# Varying an antibody Fv against an anti-sigma regulatory factor

The target was an anti-sigma regulatory factor (Ser/Thr protein kinase) from Geodermatophilaceae: MALWQPAPSPSGFRELWCQELHSLAELAKLRARLRASLTGSATVIHPEREHWSERVVLIADELASNALRHGGAPVAAALGHAGSQRLLAVSDSSMEVPPMPAQGRDPGLGGFGLYLVADLSSSHGWYRERGTKTVWAVIDADD

The starting antibody Fv was: VH: QVQLVQSGAEVKKPGASVKVSCKAFGYDFSAYFMHWVRQAPGQGLEWVGWILAGNGDRNYAQKFQGRVTMTRDTSISTAYMELSRLRSDDTAVYYCARRTRIDYDLDIWGQGTMVTVSS VL: DIQMTQSPSSVSASVGDRVTIACRASESISNYLNWYQQRPGKAPQLLIYAASYLESGVPSRFSGSGSGTDFTLTINSLQPEDFATYYCQQSYSDDSTFGGGTKLEIK

Modelled complex:
Amino acid sequence: MALWQPAPSPSGFRELWCQELHSLAELAKLRARLRASLTGSATVIHPEREHWSERVVLIADELASNALRHGGAPVAAALGHAGSQRLLAVSDSSMEVPPMPAQGRDPGLGGFGLYLVADLSSSHGWYRERGTKTVWAVIDADD
Amino acid sequence: QVQLVQSGAEVKKPGASVKVSCKAFGYDFSAYFMHWVRQAPGQGLEWVGWILAGNGDRNYAQKFQGRVTMTRDTSISTAYMELSRLRSDDTAVYYCARRTRIDYDLDIWGQGTMVTVSS
Amino acid sequence: DIQMTQSPSSVSASVGDRVTIACRASESISNYLNWYQQRPGKAPQLLIYAASYLESGVPSRFSGSGSGTDFTLTINSLQPEDFATYYCQQSYSDDSTFGGGTKLEIK
Repeated sequence: MALWQPAPSPSGFRELWCQELHSLAELAKLRARLRASLTGSATVIHPEREHWSERVVLIADELASNALRHGGAPVAAALGHAGSQRLLAVSDSSMEVPPMPAQGRDPGLGGFGLYLVADLSSSHGWYRERGTKTVWAVIDADD
Repeated sequence: QVQLVQSGAEVKKPGASVKVSCKAFGYDFSAYFMHWVRQAPGQGLEWVGWILAGNGDRNYAQKFQGRVTMTRDTSISTAYMELSRLRSDDTAVYYCARRTRIDYDLDIWGQGTMVTVSS
Repeated sequence: DIQMTQSPSSVSASVGDRVTIACRASESISNYLNWYQQRPGKAPQLLIYAASYLESGVPSRFSGSGSGTDFTLTINSLQPEDFATYYCQQSYSDDSTFGGGTKLEIK
């Protein structure tokens, strides 16, 4: 059973930025930018907020690495917000192949990250637009 | 600062071609679509087409198929629109505008390039 | 192509008035409808995205509503700086299209 249903991304999220990625080596730069965006306010940083921000980074890392390994260039990652919610949208050129969780029960074999994204996001999906496929996830602030 | 800066005004004769440039500053040019929109004097906005800066994929309004070519140079973060076989009714201000990847709106616009086609 | 019909084509109003501008799509575009303001001699500027969400810096006297085919832009207390031309734009299809515009003139 596919966990990922075709659906447009939710409305109401305002884009903070979008970044093109060329290789897995650039994931470190993406993670750093996400952390800065998620904790860059001058307010007190609680441990729960640090855990929330690392969850967003983990999901982004999984979506982006999946696109880089299995999709077609160019790959672009966008961060949007709506209040305390965050939207991650990752685009690639692999329009024919929806995002699929790995089969089997060995978590070390790859593809397992999409199960993680499904578990940690409040909603997720994917859609096509001309020349690209976009995979997205919404992450709520944690309690 | 995020901005788009376009090339200067052009005066052309019917049958000629024009190439307008749009240089992007302050954002990852390759990650975004660039739209082109024109506006004839006293008229409304007319969509011409878009290009995805990262890979060069493009889509043109049917009216301009065969006469418009959109290109880009990612090394200088610049998009181009070329319109050939100009007619007097191609006289307009030509805008470039960045499309967001999440909401699909045109959030940043260039200042416009006046193209005048006169016999 | 999805056709966008905007009405009225022009309106004359006083400071403090409520103004309503309509935009209709020839087929459903869900909420992929944007509104732009264009002051004389200037490039258009985004006001509202996704039918009802205000762009950063846009005054709260502006509001958008609608879904599907019928959309409305409302200015609740018209100010002198609001005299401009307003355009709706569908971003639902690959071939984006604009409404014909509404010119707002302040008496």

The site was a patch of β-strands and adjoining loops. Target residues Arg14, Glu15 and Cys18 to Glu20 offered charges and backbone hydrogen bonds, while Ala78 and Leu87 supplied a nonpolar surface. The site also took in Tyr127, Glu129, Arg130 and a loop running through Pro8 to Phe13.

Antibody residues are marked HC (heavy chain) or LC (light chain) and numbered sequentially along each chain; unmarked residues belong to the target. The structures and all effects on binding were computed predictions, with nothing measured. Each trial modified the best design up to that point, called the parent sequence.

## Trial 1: HC Arg99→Met

The predicted effect of HC Arg99→Met was strongly negative. This CDR-H3 arginine had formed a salt bridge with Glu129, and the variant could not be placed reliably on the target. Methionine is long but neutral, so it probably left the carboxylate without a positive partner.

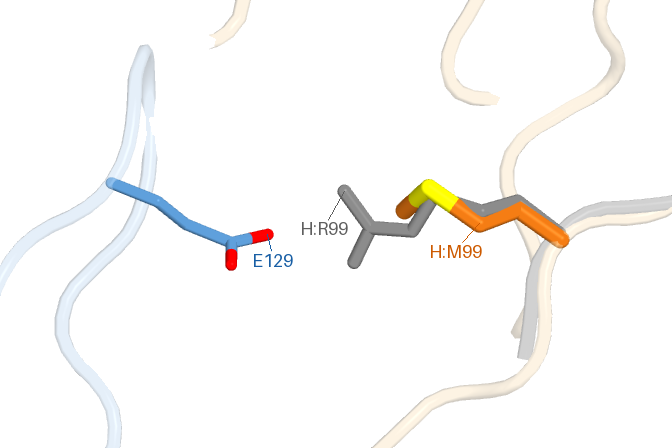
HC Arg99→Met is overlaid on the parent pose near Glu129, with the old side chain gray, the new one orange and the target blue. Each close-up shows one of several predicted models, with close polar atoms joined by dashes; the description keeps to bonds found in a majority of the models.

## Trial 2: HC Arg101→Thr

HC Arg101→Thr was heavily disfavored by the calculation. The arginine had rested against Cys18 and hydrogen-bonded to Ser91, while its backbone bonded to Glu15. No dependable binding mode emerged with threonine, whose short, branched side chain presumably could not span the same stretch of sheet.

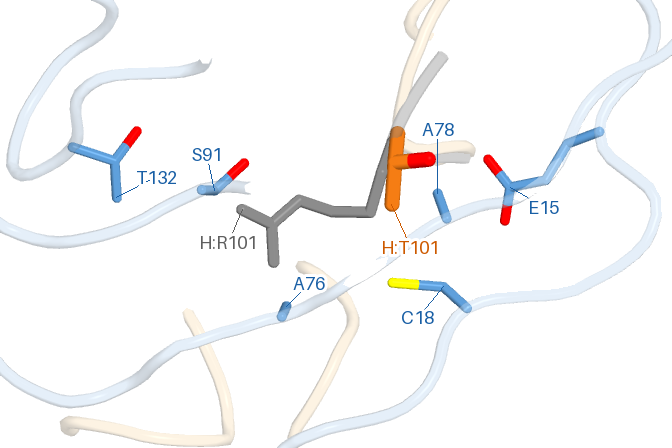
HC Arg101→Thr is overlaid on the parent pose near Glu15, Cys18 and Ser91.

## Trial 3: HC Ala31→Leu

With HC Ala31→Leu, the modelled interface deteriorated sharply. This CDR-H1 alanine had nestled against Cys18, Gln19 and Glu20. The variant's position was uncertain, but a likely explanation is that leucine needed more room than such a close approach allowed.

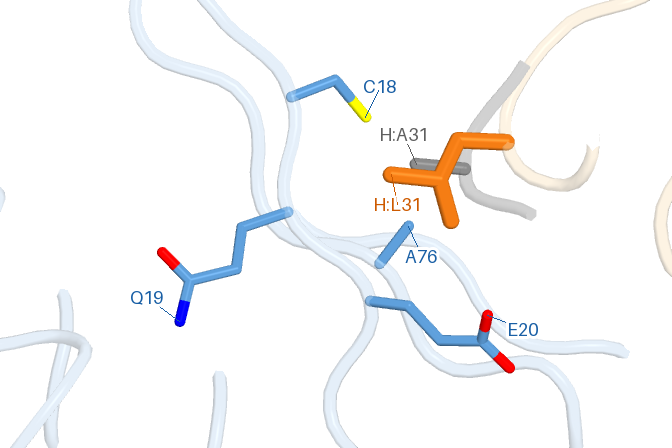
HC Ala31→Leu is shown with Cys18, Gln19 and Glu20.

## Trial 4: LC Tyr49→Lys

LC Tyr49→Lys had a large negative predicted effect. The framework tyrosine had lain against Arg14, and the lysine variant gave no convincing complex. Replacing an aromatic surface with a positive charge may have both removed support for that arginine and repelled it.

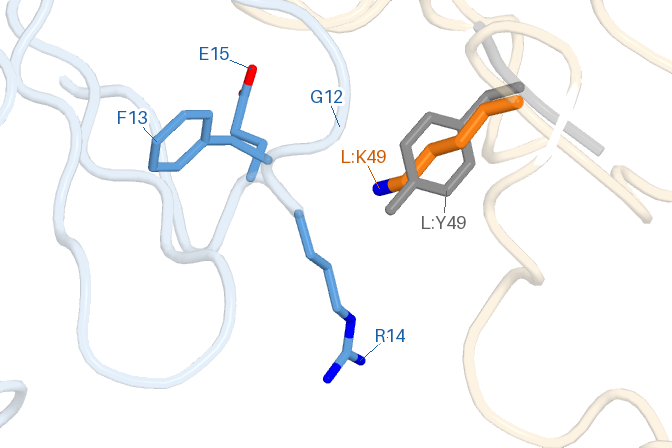
LC Tyr49→Lys appears beside target residues Gly12 to Glu15.

## Trial 5: HC Ile102→Val

The calculation disfavored HC Ile102→Val. Valine kept the backbone hydrogen bond and packing with Glu15, but touched Phe13 and Gly80 instead of Ala78 and Leu87. Elsewhere, HC Asp103 came close to the like-charged Glu15. The altered packing and possible repulsion apparently outweighed new hydrogen bonds to Ser9 from HC Tyr104 and LC Tyr32.

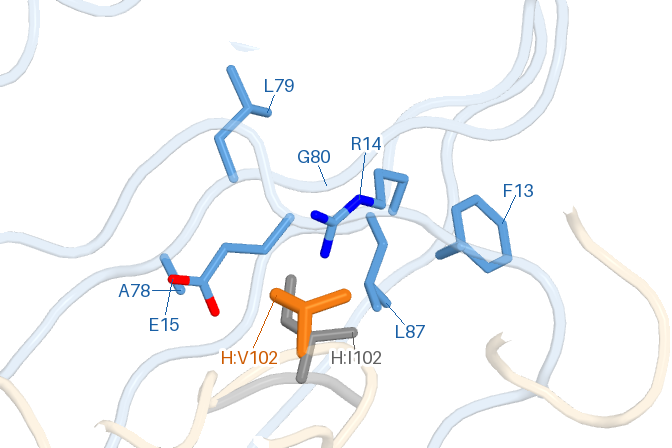
HC Ile102→Val is shown among Phe13, Glu15, Ala78, Gly80 and Leu87.

## Trial 6: HC Asp103→Gln

The modelled interface improved with HC Asp103→Gln. This CDR-H3 position gave up a salt bridge to Arg14 and gained hydrogen bonds to the backbone of Pro10 and Phe13. Glutamine's longer, neutral side chain can donate such bonds, and the exchange was perhaps affordable because Arg14 had other acidic partners in HC Asp105 and LC Glu55. The mutation entered the parent sequence.

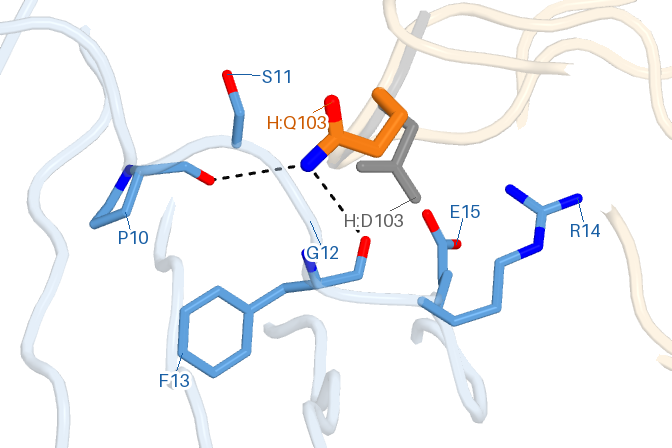
HC Asp103→Gln is shown with Pro10, Phe13 and Arg14.

## Trial 7: LC Tyr49→Phe

LC Tyr49→Phe left the prediction essentially unchanged and was not kept. The ring still met Arg14 and also reached Gly12 and Phe13, while HC Gln103 lost its bond to Phe13 and touched Ser11. Taken with the lysine result, this suggested that the ring mattered more than its hydroxyl.

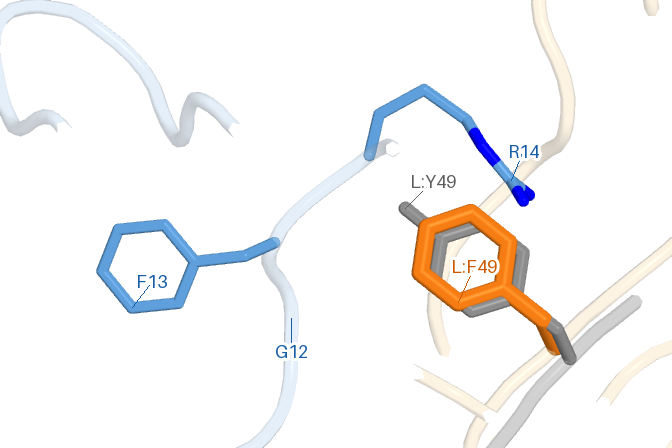
LC Tyr49→Phe appears with Gly12, Phe13 and Arg14.

## Trial 8: HC Tyr32→Trp

HC Tyr32→Trp was strongly disfavored by the calculation. The CDR-H1 tyrosine had fitted against Glu15 and Cys18, hydrogen-bonding to the former and to the backbone of the latter. Tryptophan is bulkier and lacks the hydroxyl, either of which could explain why no well-defined complex resulted.

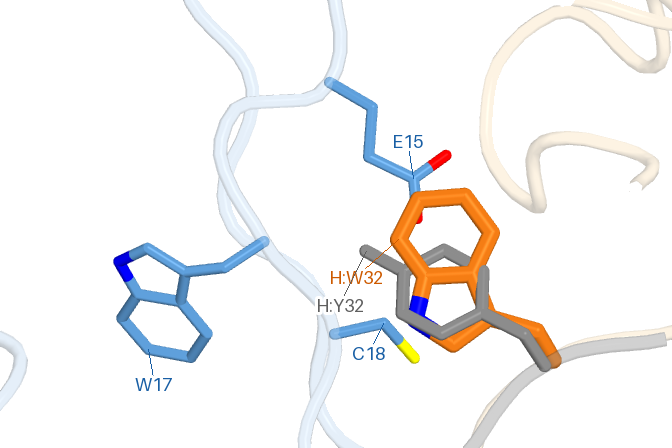
HC Tyr32→Trp is shown with Glu15, Trp17 and Cys18.

## Trial 9: HC Tyr104→Lys

For HC Tyr104→Lys, the predicted effect was positive. In the parent sequence, this CDR-H3 tyrosine had hydrogen-bonded to Tyr127 and Glu129. Lysine lay against Tyr127 and formed a salt bridge with Glu129, so a hydrocarbon chain ending in a positive charge seemed to suit both neighbors. It was carried forward alongside HC Gln103.

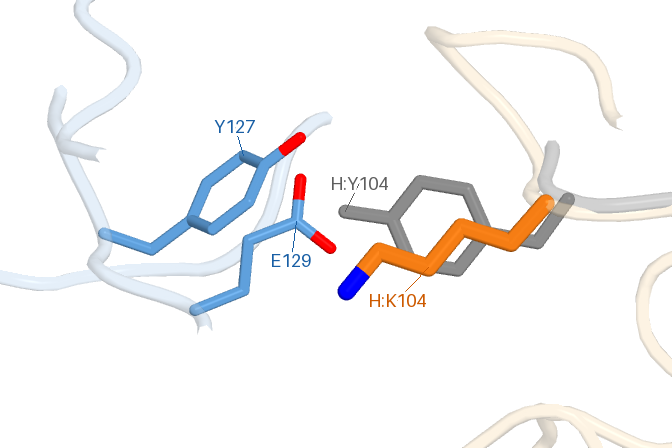
HC Tyr104→Lys appears with Tyr127 and Glu129.

## Trial 10: HC Asn59→Asp

The calculation was roughly indifferent to HC Asn59→Asp. A hydrogen bond from CDR-H2 to Arg130 became a salt bridge, with packing preserved. The cost of stripping water from a charged group may have offset the added attraction, and the parent sequence kept its asparagine.

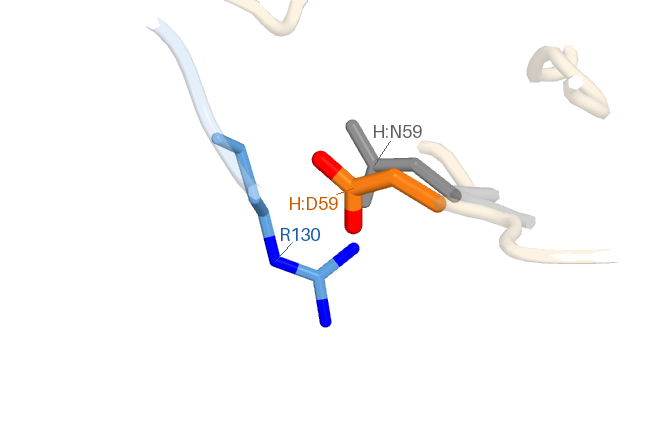
HC Asn59→Asp is shown beside Arg130.

## Trial 11: HC Arg99→Gly + HC Ile102→Phe + LC Glu55→Gln

The modelled interface deteriorated greatly with HC Arg99→Gly + HC Ile102→Phe + LC Glu55→Gln. Glycine lost the Glu129 salt bridge and made no lasting contact, while glutamine reduced a salt bridge with Arg14 to a hydrogen bond. Phenylalanine kept isoleucine's contacts and extended to Leu79, Gly80 and Ala89.

Elsewhere, LC Asp94 gained a salt bridge to Arg130, but HC Ser30 and HC Ala31 came away from Glu20, and HC Gln103 lost its bond to Pro10. Broader nonpolar packing did not rescue the combination, although no single mutation could be blamed.

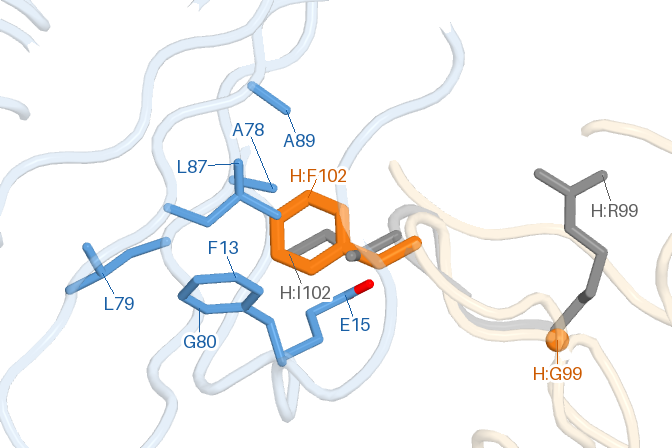
HC Ile102→Phe + HC Arg99→Gly are shown with Glu15, Ala78, Leu87 and Ala89.

## Trial 12: HC Arg99→Tyr + HC Gln103→Leu + LC Tyr49→Trp

HC Arg99→Tyr + HC Gln103→Leu + LC Tyr49→Trp had a strongly negative predicted effect. The mutations removed a charge paired with Glu129, deleted the amide bonded to Pro10 and Phe13, and enlarged the ring beside Arg14. The resulting complex was too uncertain to interpret, and the individual contributions could not be separated.

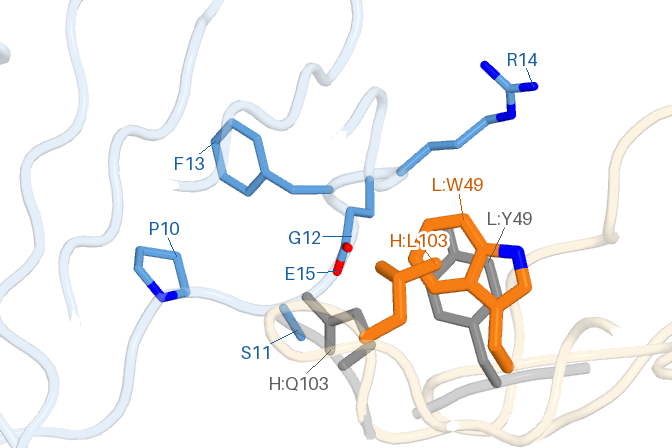
HC Gln103→Leu + LC Tyr49→Trp appear with target residues Pro10 to Glu15.

## Trial 13: HC Ser30→Asn

The predicted effect of HC Ser30→Asn was about neutral. Asparagine preserved this CDR-H1 contact with Glu20 and added a hydrogen bond to it. The contacts did not explain why that brought no benefit, and the serine stayed.

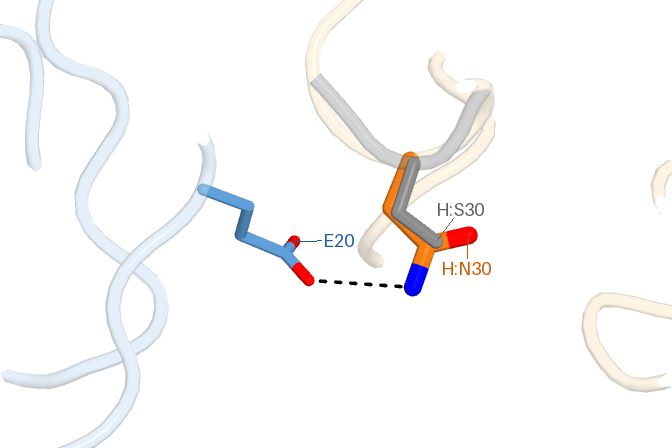
HC Ser30→Asn is shown beside Glu20.

## Trial 14: LC Tyr53→Trp

With LC Tyr53→Trp, the modelled interface held steady. Either ring at this CDR-L2 position rested on Ser11 and Gly12, suggesting that the loop tolerated extra bulk but offered it nothing more to touch. The parent sequence retained tyrosine.

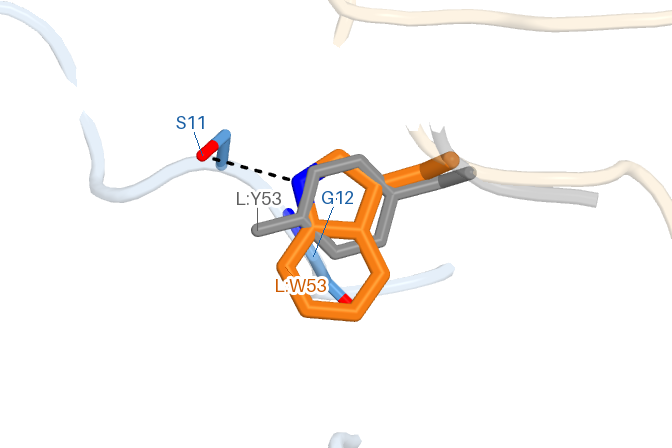
LC Tyr53→Trp appears with Ser11 and Gly12.

## Trial 15: HC Asp28→Leu + HC Ser30→Glu + LC Tyr32→Thr

HC Asp28→Leu + HC Ser30→Glu + LC Tyr32→Thr was disfavored by the calculation. Leucine touched Gln19 and Glu20 but lost the hydrogen bond to the Glu20 backbone, and glutamate only grazed Glu20, possibly because of charge repulsion. Threonine gave up the contact with Pro8, while HC Ala31 parted from Gln19 and Glu20. The CDR-H1 fit thus seemed to loosen, though no mutation's share was isolated.

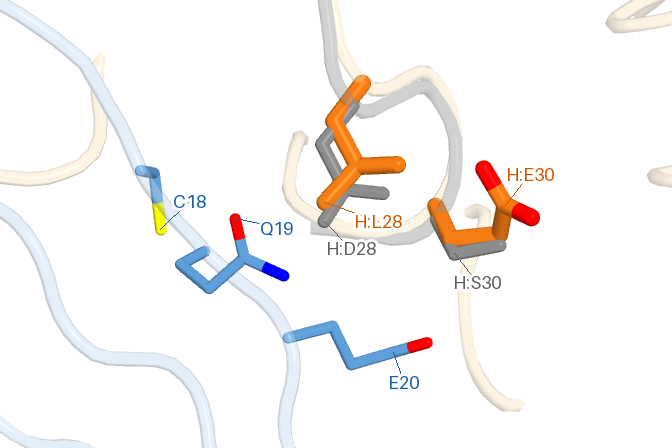
HC Asp28→Leu + HC Ser30→Glu are shown with Cys18, Gln19 and Glu20.

## Trial 16: HC Arg99→Met + HC Gln103→Asp + HC Asp105→Ser

HC Arg99→Met + HC Gln103→Asp + HC Asp105→Ser was favored by the calculation and adopted. Methionine lay against Arg130 instead of pairing with Glu129. The restored HC Asp103 exchanged the Pro10 and Phe13 bonds for a salt bridge to Arg14 and a hydrogen bond to the Glu15 backbone, despite that residue's nearby negative charge. HC Ser105 only brushed Arg14, where aspartate had made a salt bridge.

Around them, HC Phe33 gained contact with Arg130, HC Thr100 with Glu15 and HC Ile102 with Phe13, while HC Asn59 left Arg130.

The same methionine had fared badly in trial 1, but HC Lys104 now paired with Glu129, plausibly making the arginine dispensable. Likewise, HC Asp103 may have taken over the role of HC Asp105. The gain belonged to the combination, since HC Lys104 had not rescued the arginine replacements in trials 11 and 12, which came with different accompanying mutations.

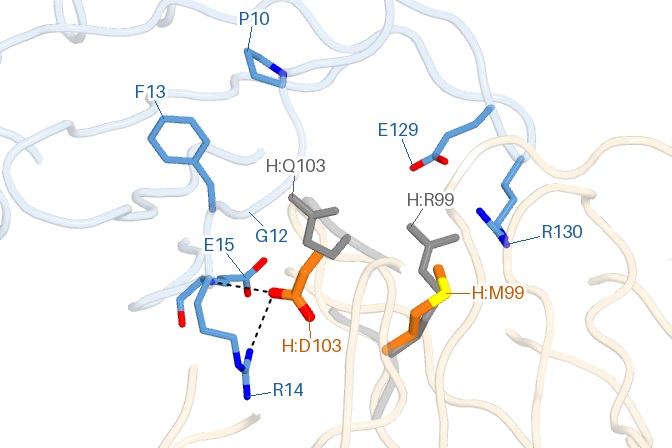
HC Gln103→Asp + HC Arg99→Met appear with Arg14, Glu15, Glu129 and Arg130.

## What this target wants from a binder

Trial 16 gave the best design, strongly favored over the start by the calculation. Its net changes were HC Arg99→Met + HC Tyr104→Lys + HC Asp105→Ser, and its sequence was: VH: QVQLVQSGAEVKKPGASVKVSCKAFGYDFSAYFMHWVRQAPGQGLEWVGWILAGNGDRNYAQKFQGRVTMTRDTSISTAYMELSRLRSDDTAVYYCARMTRIDKSLDIWGQGTMVTVSS VL: DIQMTQSPSSVSASVGDRVTIACRASESISNYLNWYQQRPGKAPQLLIYAASYLESGVPSRFSGSGSGTDFTLTINSLQPEDFATYYCQQSYSDDSTFGGGTKLEIK

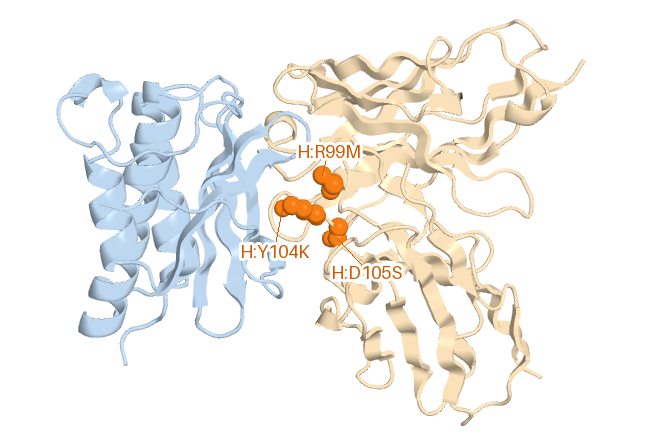
The whole final complex has the target in pale blue and the antibody in pale orange, with side chains that differ from the start as orange spheres.

The predictions favored an interface carried by CDR-H1 and CDR-H3 on the target's strands: a small alanine at HC 31, a hydrogen-bonding tyrosine at HC 32, a long arginine at HC 101 and isoleucine at HC 102 over Ala78 and Leu87. They also favored a positive partner for Glu129, ultimately HC Lys104, with methionine at HC 99 accepted only in the final combination. Arg14 was best served by an aromatic ring at LC 49 and by nearby acids, finally HC Asp103, HC Asp107 and LC Glu55. Whether HC 103 did better as glutamine or aspartate appeared to depend on its neighbors.

The predictions argued against enlarging HC 31 or HC 32, shortening HC 101 or HC 102, placing lysine beside Arg14, or leaving Glu129 unpaired. Conservative changes at HC 30, HC 59 and LC 53 were tolerated, but an extra hydrogen bond or salt bridge alone did not ensure better predicted binding.